Interviewer: The target is a bacterial DNA-binding protein, and the binder is a 64-residue minibinder.

Target sequence: MSPESNNLIPGSPKEWLVRAKSNLALARAEKPKEVFWEDMCYNAQQAAEKALKAVLQHFQITFRFIHDLEELIDTLEKSGITFPSDLKQAAVLTQYAIETRYPGHFEEITEADYRQALEIANRLVEWAEDVISAHNRNQELK

Starting binder: MTKAERLELLRMMLKLYRAHVLEGKPGEKTVTTEAGNRFRLKVEDGVIYAYNAKDQLVMKLNQN

Predicted starting complex, target first:
Amino acid sequence: MSPESNNLIPGSPKEWLVRAKSNLALARAEKPKEVFWEDMCYNAQQAAEKALKAVLQHFQITFRFIHDLEELIDTLEKSGITFPSDLKQAAVLTQYAIETRYPGHFEEITEADYRQALEIANRLVEWAEDVISAHNRNQELK
Amino acid sequence: MTKAERLELLRMMLKLYRAHVLEGKPGEKTVTTEAGNRFRLKVEDGVIYAYNAKDQLVMKLNQN
């Protein structure tokens, strides 16, 4: 059964987060034999990107529709949101959005690369959920 | 291309994209990596292309 989307407002923080969790679920799934590790890493990158956009949208911060995670993180920090310093390495996931024409000319993306990408994406989605949830509780107490 | 050179080239591609989109600078540039390899970078319609010295497309990033 697909995730329920009938109450999602296009471009809302909730939609971004639901979409991020969908990509995370794909990245976490057992890899079929025919799938390359870079394809799994692509889903991790998409989850991270959408988690960042969920937080940006929640705080009504203008951002560009881009795949550059370093720019999204920079925008977050410049807007005054504390971003965990140990998650800044998420910027390297941008590489998995690249399309290459000569796969035999590049160093292979490995299972170890995938596990690192998945860990980063998972932590970023959790961080995004926590930040949004904490802010909502704080607003309710006002 | 090693992972390190791929990341270096990606950073140059993103820098060109930002300069072109945000500052109106030209969307084409020739760059050389630390390994000494030359690449021609081009931004067109929200896509960043990287060509090697033999004019072969080696990397493409769609920002749309």

How does the starting design sit?

Designer: Every structure and effect here is predicted; none comes from measurement. The binder's first helix lays Leu7 against target Gln95, Leu10 against Thr94, Gln95 and Ile98, and Leu14 against Asp68. Binder Lys3 forms a salt bridge with target Asp113, and binder Arg18 with Asp68 and Glu71. The binder's fourth strand runs along a target loop, with a backbone hydrogen bond from binder Lys60 to target Glu99, and its tail reaches target His67. This is our initial working design, which a candidate replaces only by doing better.

Interviewer: Does the binder swap Leu61→Val improve predicted affinity?

Designer: No, predicted affinity is steady. The shorter, branched side chain on the fourth strand rests on target Ile98 instead of Ala97. Binder Arg6 and Met59 gain contact with target Tyr102, while binder Met1 lets go of His105, Phe106 and Glu107. Gains and losses may cancel, and Leu61 stays.

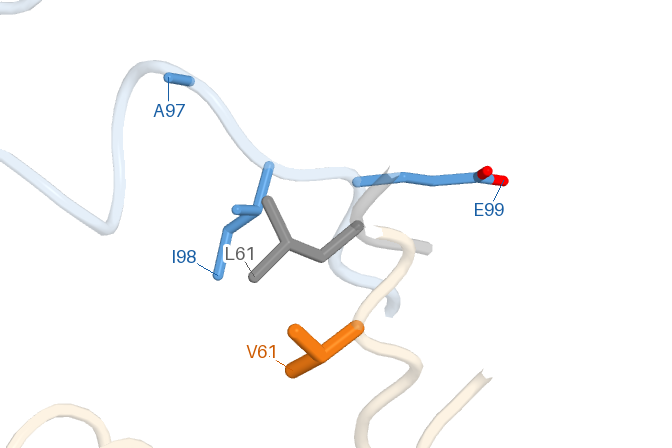
Leu61→Val beside target Ala97, Ile98 and Glu99, with the old side chain gray, the new one orange and target residues blue. Each close-up shows one of several predicted models, with close polar atoms joined by dashes; some don't hold up in repeat predictions, and the text doesn't count them.

Interviewer: Would one expect Leu57→Met to bind less well than the working design?

Designer: No, comparable binding is expected. Leucine and methionine in this binder loop both lean on target Arg101, so either greasy side chain seems adequate. The swap isn't kept.

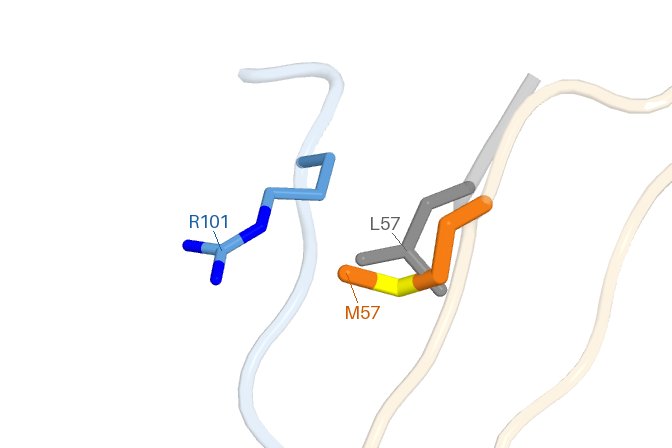
Leu57→Met beside target Arg101.

Interviewer: How does Leu7→Ile affect recognition of the target?

Designer: Predicted recognition looks essentially the same. Isoleucine has leucine's size with a different branch point, and it meets the same target Gln95 from the first helix. Leu7 remains.

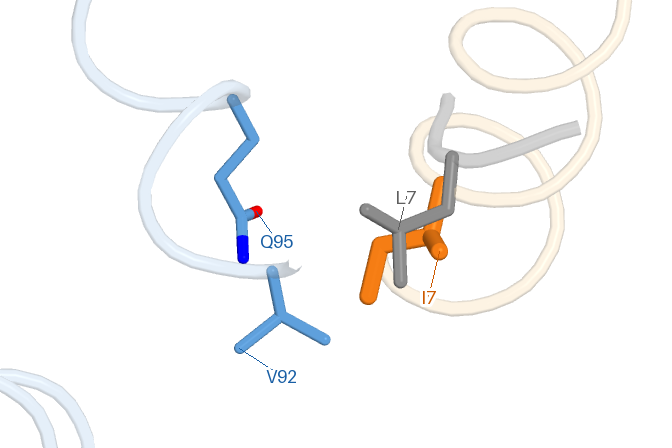
Leu7→Ile with target Val92 and Gln95.

Interviewer: Could Thr2→Glu, Lys3→His and Asn62→Leu together weaken the interaction?

Designer: Yes, they are predicted to weaken it greatly, and no reliable pose emerges. In the working design, binder Thr2 only grazes target Glu107, Lys3 holds Glu107 and Asp113, and Asn62 hydrogen-bonds through its backbone to His67. Trading lysine for a mostly neutral histidine and adding an acid beside that acidic patch could be costly, but no single swap can be blamed. All are dropped.

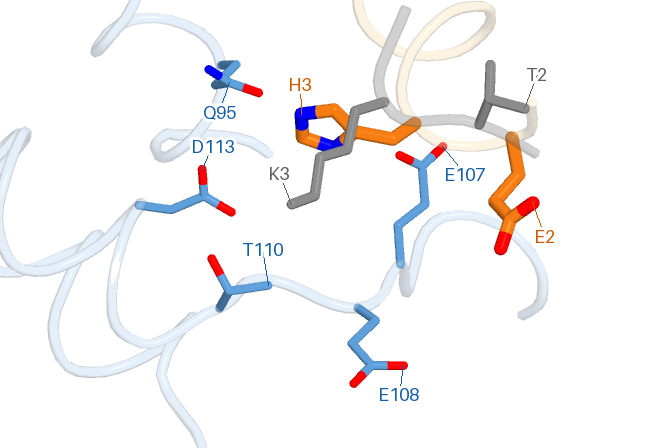
Lys3→His and Thr2→Glu near target Gln95, Glu107, Glu108, Thr110 and Asp113.

Interviewer: Rate Met1→Leu, Leu10→Phe and Lys60→Arg as a set: helps, hurts or neutral?

Designer: It hurts in the prediction, and the binder's placement becomes uncertain. Binder Met1 normally lies on target Phe106, Leu10 nestles against Thr94, Gln95 and Ile98, and Lys60 pairs with Glu99 close to Arg101. Phenylalanine might crowd its site, and arginine keeps a positive charge near Arg101, but these are guesses. The set is discarded.

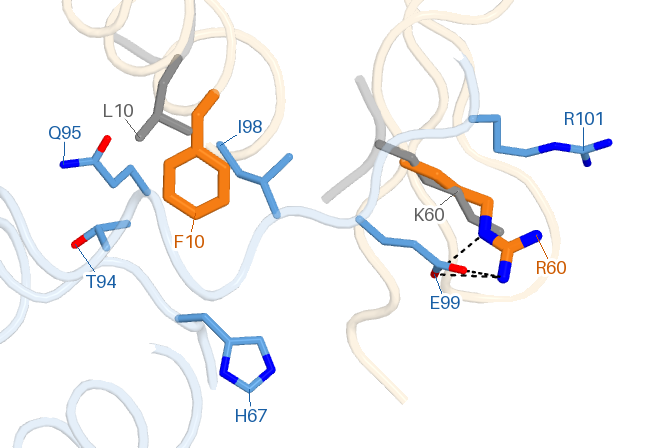
Lys60→Arg and Leu10→Phe among target His67, Thr94, Gln95, Ile98, Glu99 and Arg101.

Interviewer: Does Lys60→Ala improve predicted affinity?

Designer: Yes, predicted affinity improves. Alanine gives up the salt bridge to target Glu99 but keeps the backbone hydrogen bond, and it removes a positive charge from beside target Arg101. Binder Leu61 also picks up target Ile98, and Gln63 settles against His67. I infer that this strand position matters for its backbone, and that a small, neutral side chain lets it fit. Ala60 enters the working design.

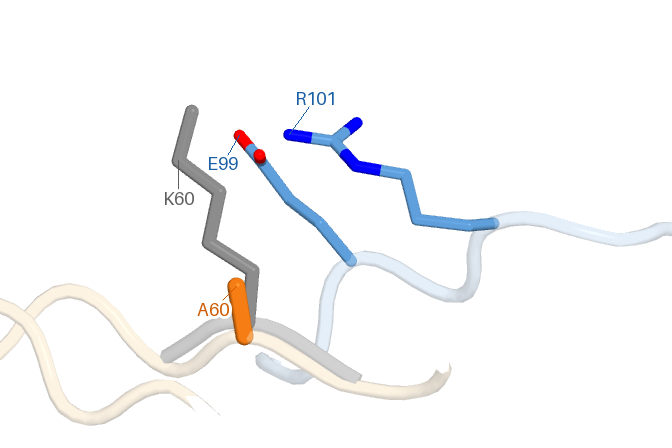
Lys60→Ala beside target Glu99 and Arg101.

Interviewer: With Ala60 in place, would one expect Leu61→Val to bind less well?

Designer: Yes, weaker binding is expected. Leucine now covers target Ala97 and Ile98, whereas valine reaches only Ile98. The pose shifts: binder Arg6 and Met59 gain target Tyr102, but Leu10 loses Thr94, Met59 loses Ile98, and Lys3 loses its hydrogen bond to Glu107. The same swap was neutral earlier, so its effect seems to depend on its surroundings. Leucine stays.

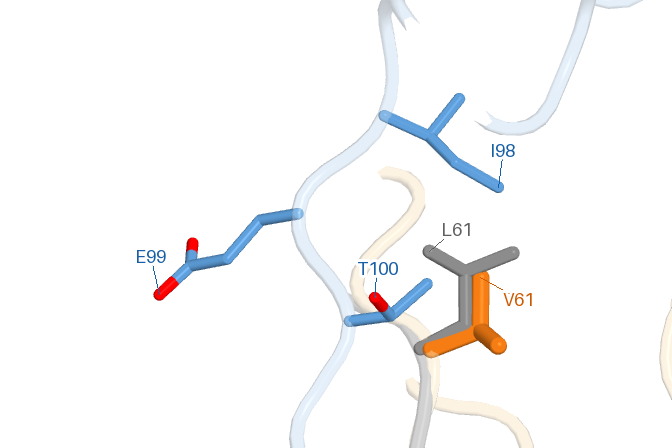
Leu61→Val with target Ile98, Glu99 and Thr100, the old binder overlaid on the new pose.

Interviewer: What does Met59→Lys do to recognition?

Designer: Predicted recognition suffers. Methionine on the fourth strand lies against target Ile98, while lysine forms a salt bridge with Glu99 instead. The binder moves, and although it finds some new contacts, its Leu10 leaves target Thr94 and Ile98, and its Leu7 trades Gln95 for Val92. An exposed charge pair probably cannot repay the lost hydrophobic packing. We keep Met59.

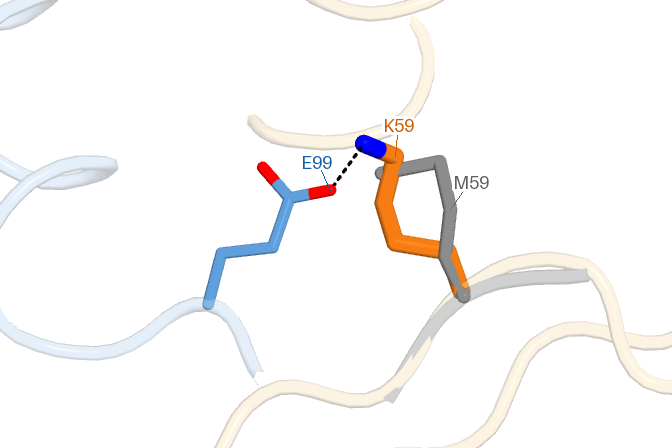
Met59→Lys with target Glu99, the old binder overlaid on the new pose.

Interviewer: Could Gln56→Met weaken the interaction?

Designer: Yes, the prediction is that it does. Glutamine in this binder loop rests on target Tyr102, but methionine finds no lasting partner. Binder Leu61 also loses target Ile98, and Gln63 no longer presses against His67. A greasier side chain apparently offers little unless it lands on something. Gln56 stays.

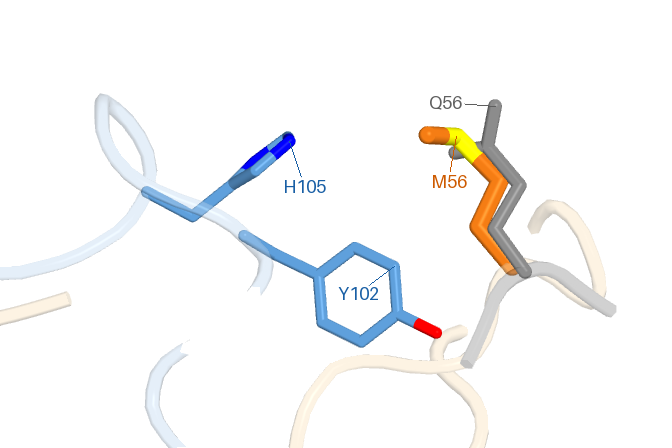
Gln56→Met near target Tyr102 and His105.

Interviewer: Rate Glu34→Val, Gln56→Glu and Leu61→Ile together: helps, hurts or neutral?

Designer: They are predicted to hurt, leaving no trustworthy pose. Binder Glu34 has no stable contact with the target to begin with, Gln56 touches Tyr102, and Leu61 covers Ala97 and Ile98. The new charge at 56 or the altered branching at 61 could disturb that edge, but the causes can't be separated. None is kept.

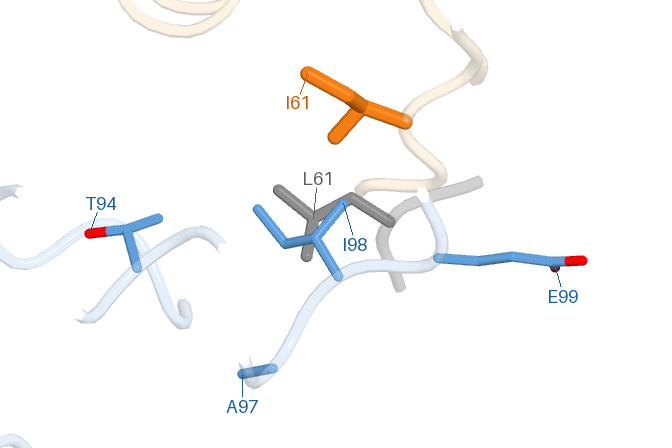
Leu61→Ile with target Thr94, Ala97, Ile98 and Glu99.

Interviewer: Do Leu14→Ala, Leu57→Phe and Gln63→Lys improve predicted affinity?

Designer: No, predicted affinity drops sharply, and the complex can't be placed with confidence. All three are contact positions: binder Leu14 meets target Asp68, Leu57 meets Arg101, and Gln63 hydrogen-bonds to the backbone of His67. Alanine may leave a gap, phenylalanine adds bulk, and lysine lacks glutamine's amide. Any of them could contribute, and the working design stands.

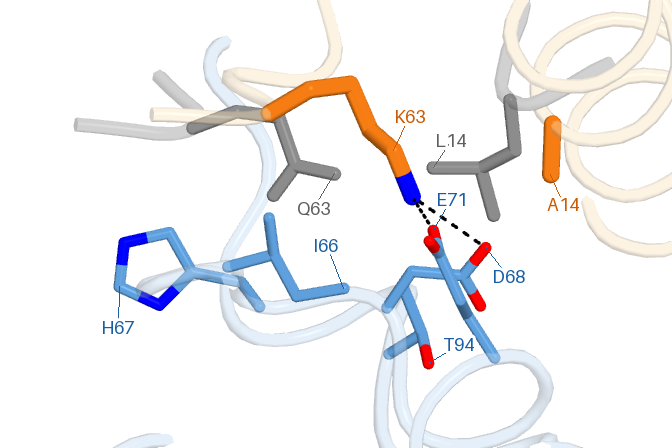
Gln63→Lys and Leu14→Ala near target Ile66, His67, Asp68, Glu71 and Thr94.

Interviewer: Would one expect Tyr17→Glu, Leu57→Met and Leu61→Val together to bind less well?

Designer: No, far better binding is expected. On the first helix, Tyr17 only brushed target Phe65, while glutamate forms a salt bridge with target Arg64, despite sitting near Glu71. Binder Met57 trades target Arg101 for a glancing touch on Pro103, and Val61 sits on Ile98 alone. The pose shifts, so that binder Arg18 exchanges its bridge to target Asp68 for one to Asp74, and Ala60 bonds to the backbone of Arg101. Binder Arg6 gains target Tyr102, while Leu10 loses Thr94 and Met59 loses Ile98.

Glu17 is a tempting explanation, since the other swaps didn't help alone in earlier settings. But it is never tested by itself, so the credit belongs to the combination. All three carry forward.

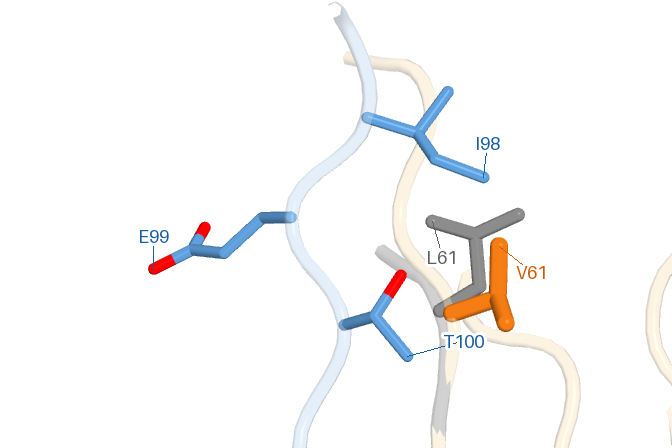
Leu61→Val with target Ile98, Glu99 and Thr100, the old binder overlaid on the new pose.

Interviewer: How does Val21→Asp affect recognition?

Designer: Predicted recognition is essentially unchanged. Valine on the first helix already touches target Arg64, and aspartate keeps that contact while adding a salt bridge. With binder Glu17 already paired to that arginine, another acid may have little to add. Val21 remains.

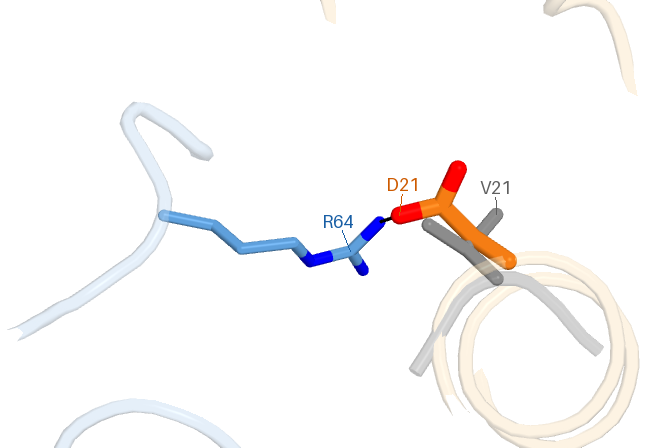
Val21→Asp beside target Arg64.

Interviewer: Could Ala60→Trp weaken the interaction?

Designer: Yes, it is predicted to weaken it. Tryptophan keeps the backbone hydrogen bond to target Arg101 and lies against that residue, while binder Arg18 gains salt bridges to target Asp68 and Glu70. Those contacts don't explain the decline, though it fits a preference for something small at 60. Alanine stays.

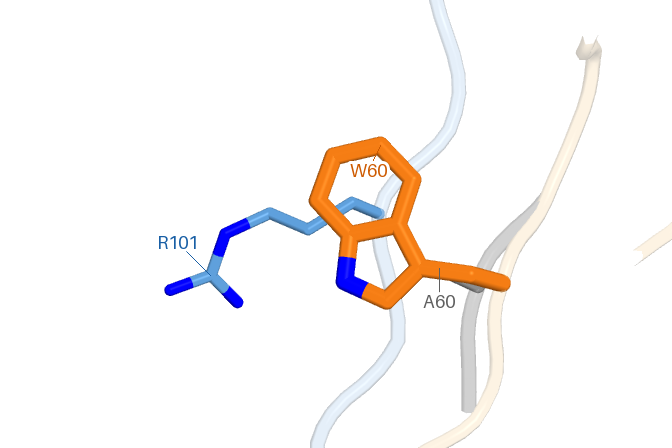
Ala60→Trp beside target Arg101.

Interviewer: Rate Arg11→Tyr, Arg18→Tyr and Met59→Tyr together: helps, hurts or neutral?

Designer: They hurt badly in the prediction, with no dependable pose. In the working design, binder Arg11 pairs with target Glu70, Arg18 pairs with Asp74, and Met59 lies on Thr100 and Tyr102. Tyrosine cannot replace a positive charge facing that acidic helix, which is a plausible cause, though the swap at 59 may also count. They are set aside.

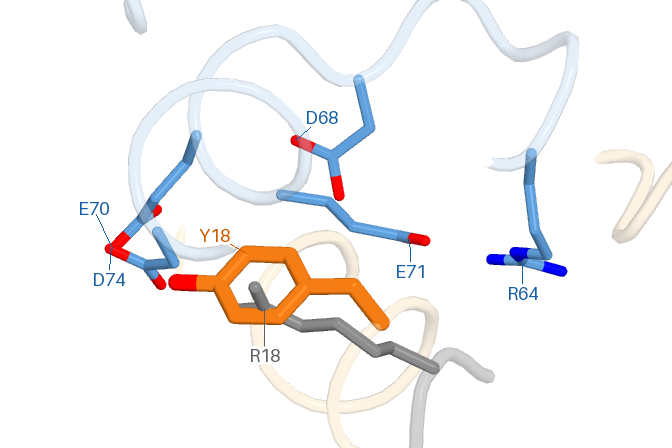
Arg18→Tyr with target Arg64, Asp68, Glu70, Glu71 and Asp74, the variant overlaid on the earlier design's pose.

Interviewer: Does Arg18→Val alone improve predicted affinity?

Designer: No, predicted affinity falls steeply, and again there is no convincing pose. Arginine stretches along target Glu71 to pair with Asp74. Valine has neither the reach nor the charge, and it is also less comfortable in a helix. This isolates position 18 as important, and Arg18 stays.

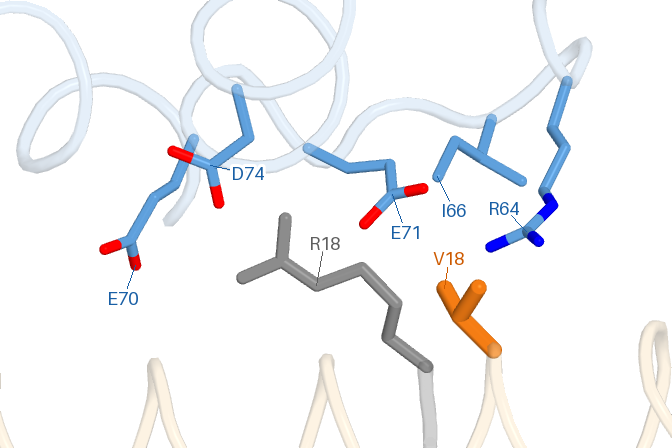
Arg18→Val with target Arg64, Ile66, Glu70, Glu71 and Asp74.

Interviewer: Would one expect Gln63→Asn to bind less well?

Designer: No, better binding is expected. In the binder's tail, asparagine keeps glutamine's contact with target Ile66 and its hydrogen bonds to the backbone of His67 and Asp68, and adds a backbone-to-backbone bond with His67. Binder Asn64 also bonds to His67 and Leu14 gains target Ile98, while Asn62 loses a backbone bond to Glu99. The shorter amide probably draws the tail closer to this loop. Asn63 is kept.

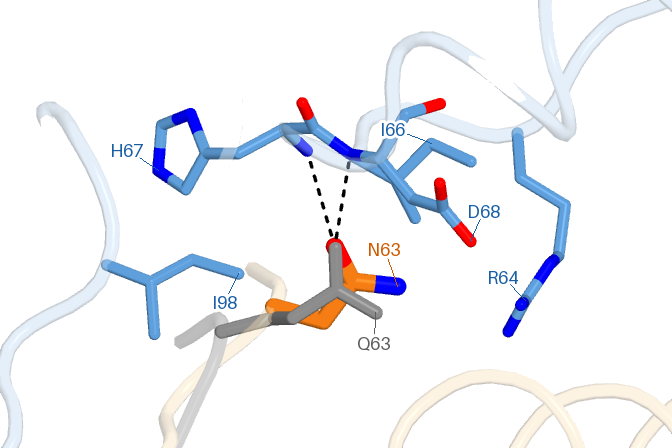
Gln63→Asn with target Arg64, Ile66, His67, Asp68 and Ile98.

Interviewer: Which design comes out best overall?

Designer: That one, carrying Tyr17→Glu, Leu57→Met, Lys60→Ala, Leu61→Val and Gln63→Asn. It is predicted to bind far better than the start, with a confidently modelled interface.

Final binder: MTKAERLELLRMMLKLERAHVLEGKPGEKTVTTEAGNRFRLKVEDGVIYAYNAKDQMVMAVNNN

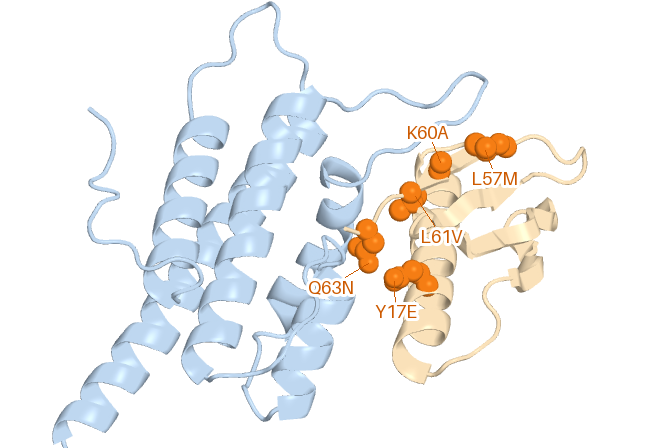
The whole final complex, with the target pale blue, the binder pale orange and side chains that differ from the start as orange spheres.

Interviewer: So what does this target want from a binder?

Designer: The predictions favor a hydrophobic center bordered by matched charges. Binder Leu7, Leu10, Leu14 and Val61 cover the patch around target Gln95 and Ile98, and Met59 meets Tyr102. Arg18, facing target Glu71 and Asp74, has the clearest support as a long, positive side chain. Binder Arg11 and Lys3 answer target Glu70 and Asp113, and Glu17 answers Arg64, although their evidence comes only from combined swaps. Along the target's loops, the predictions favor backbone hydrogen bonds, with a small residue at binder position 60 and a short amide at 63.

They disfavor removing the charge at 18, putting lysine at 59, or placing a large side chain at 60. An extra salt bridge is no guarantee of a gain, and valine at 61 appears to suit only some combinations of surrounding residues.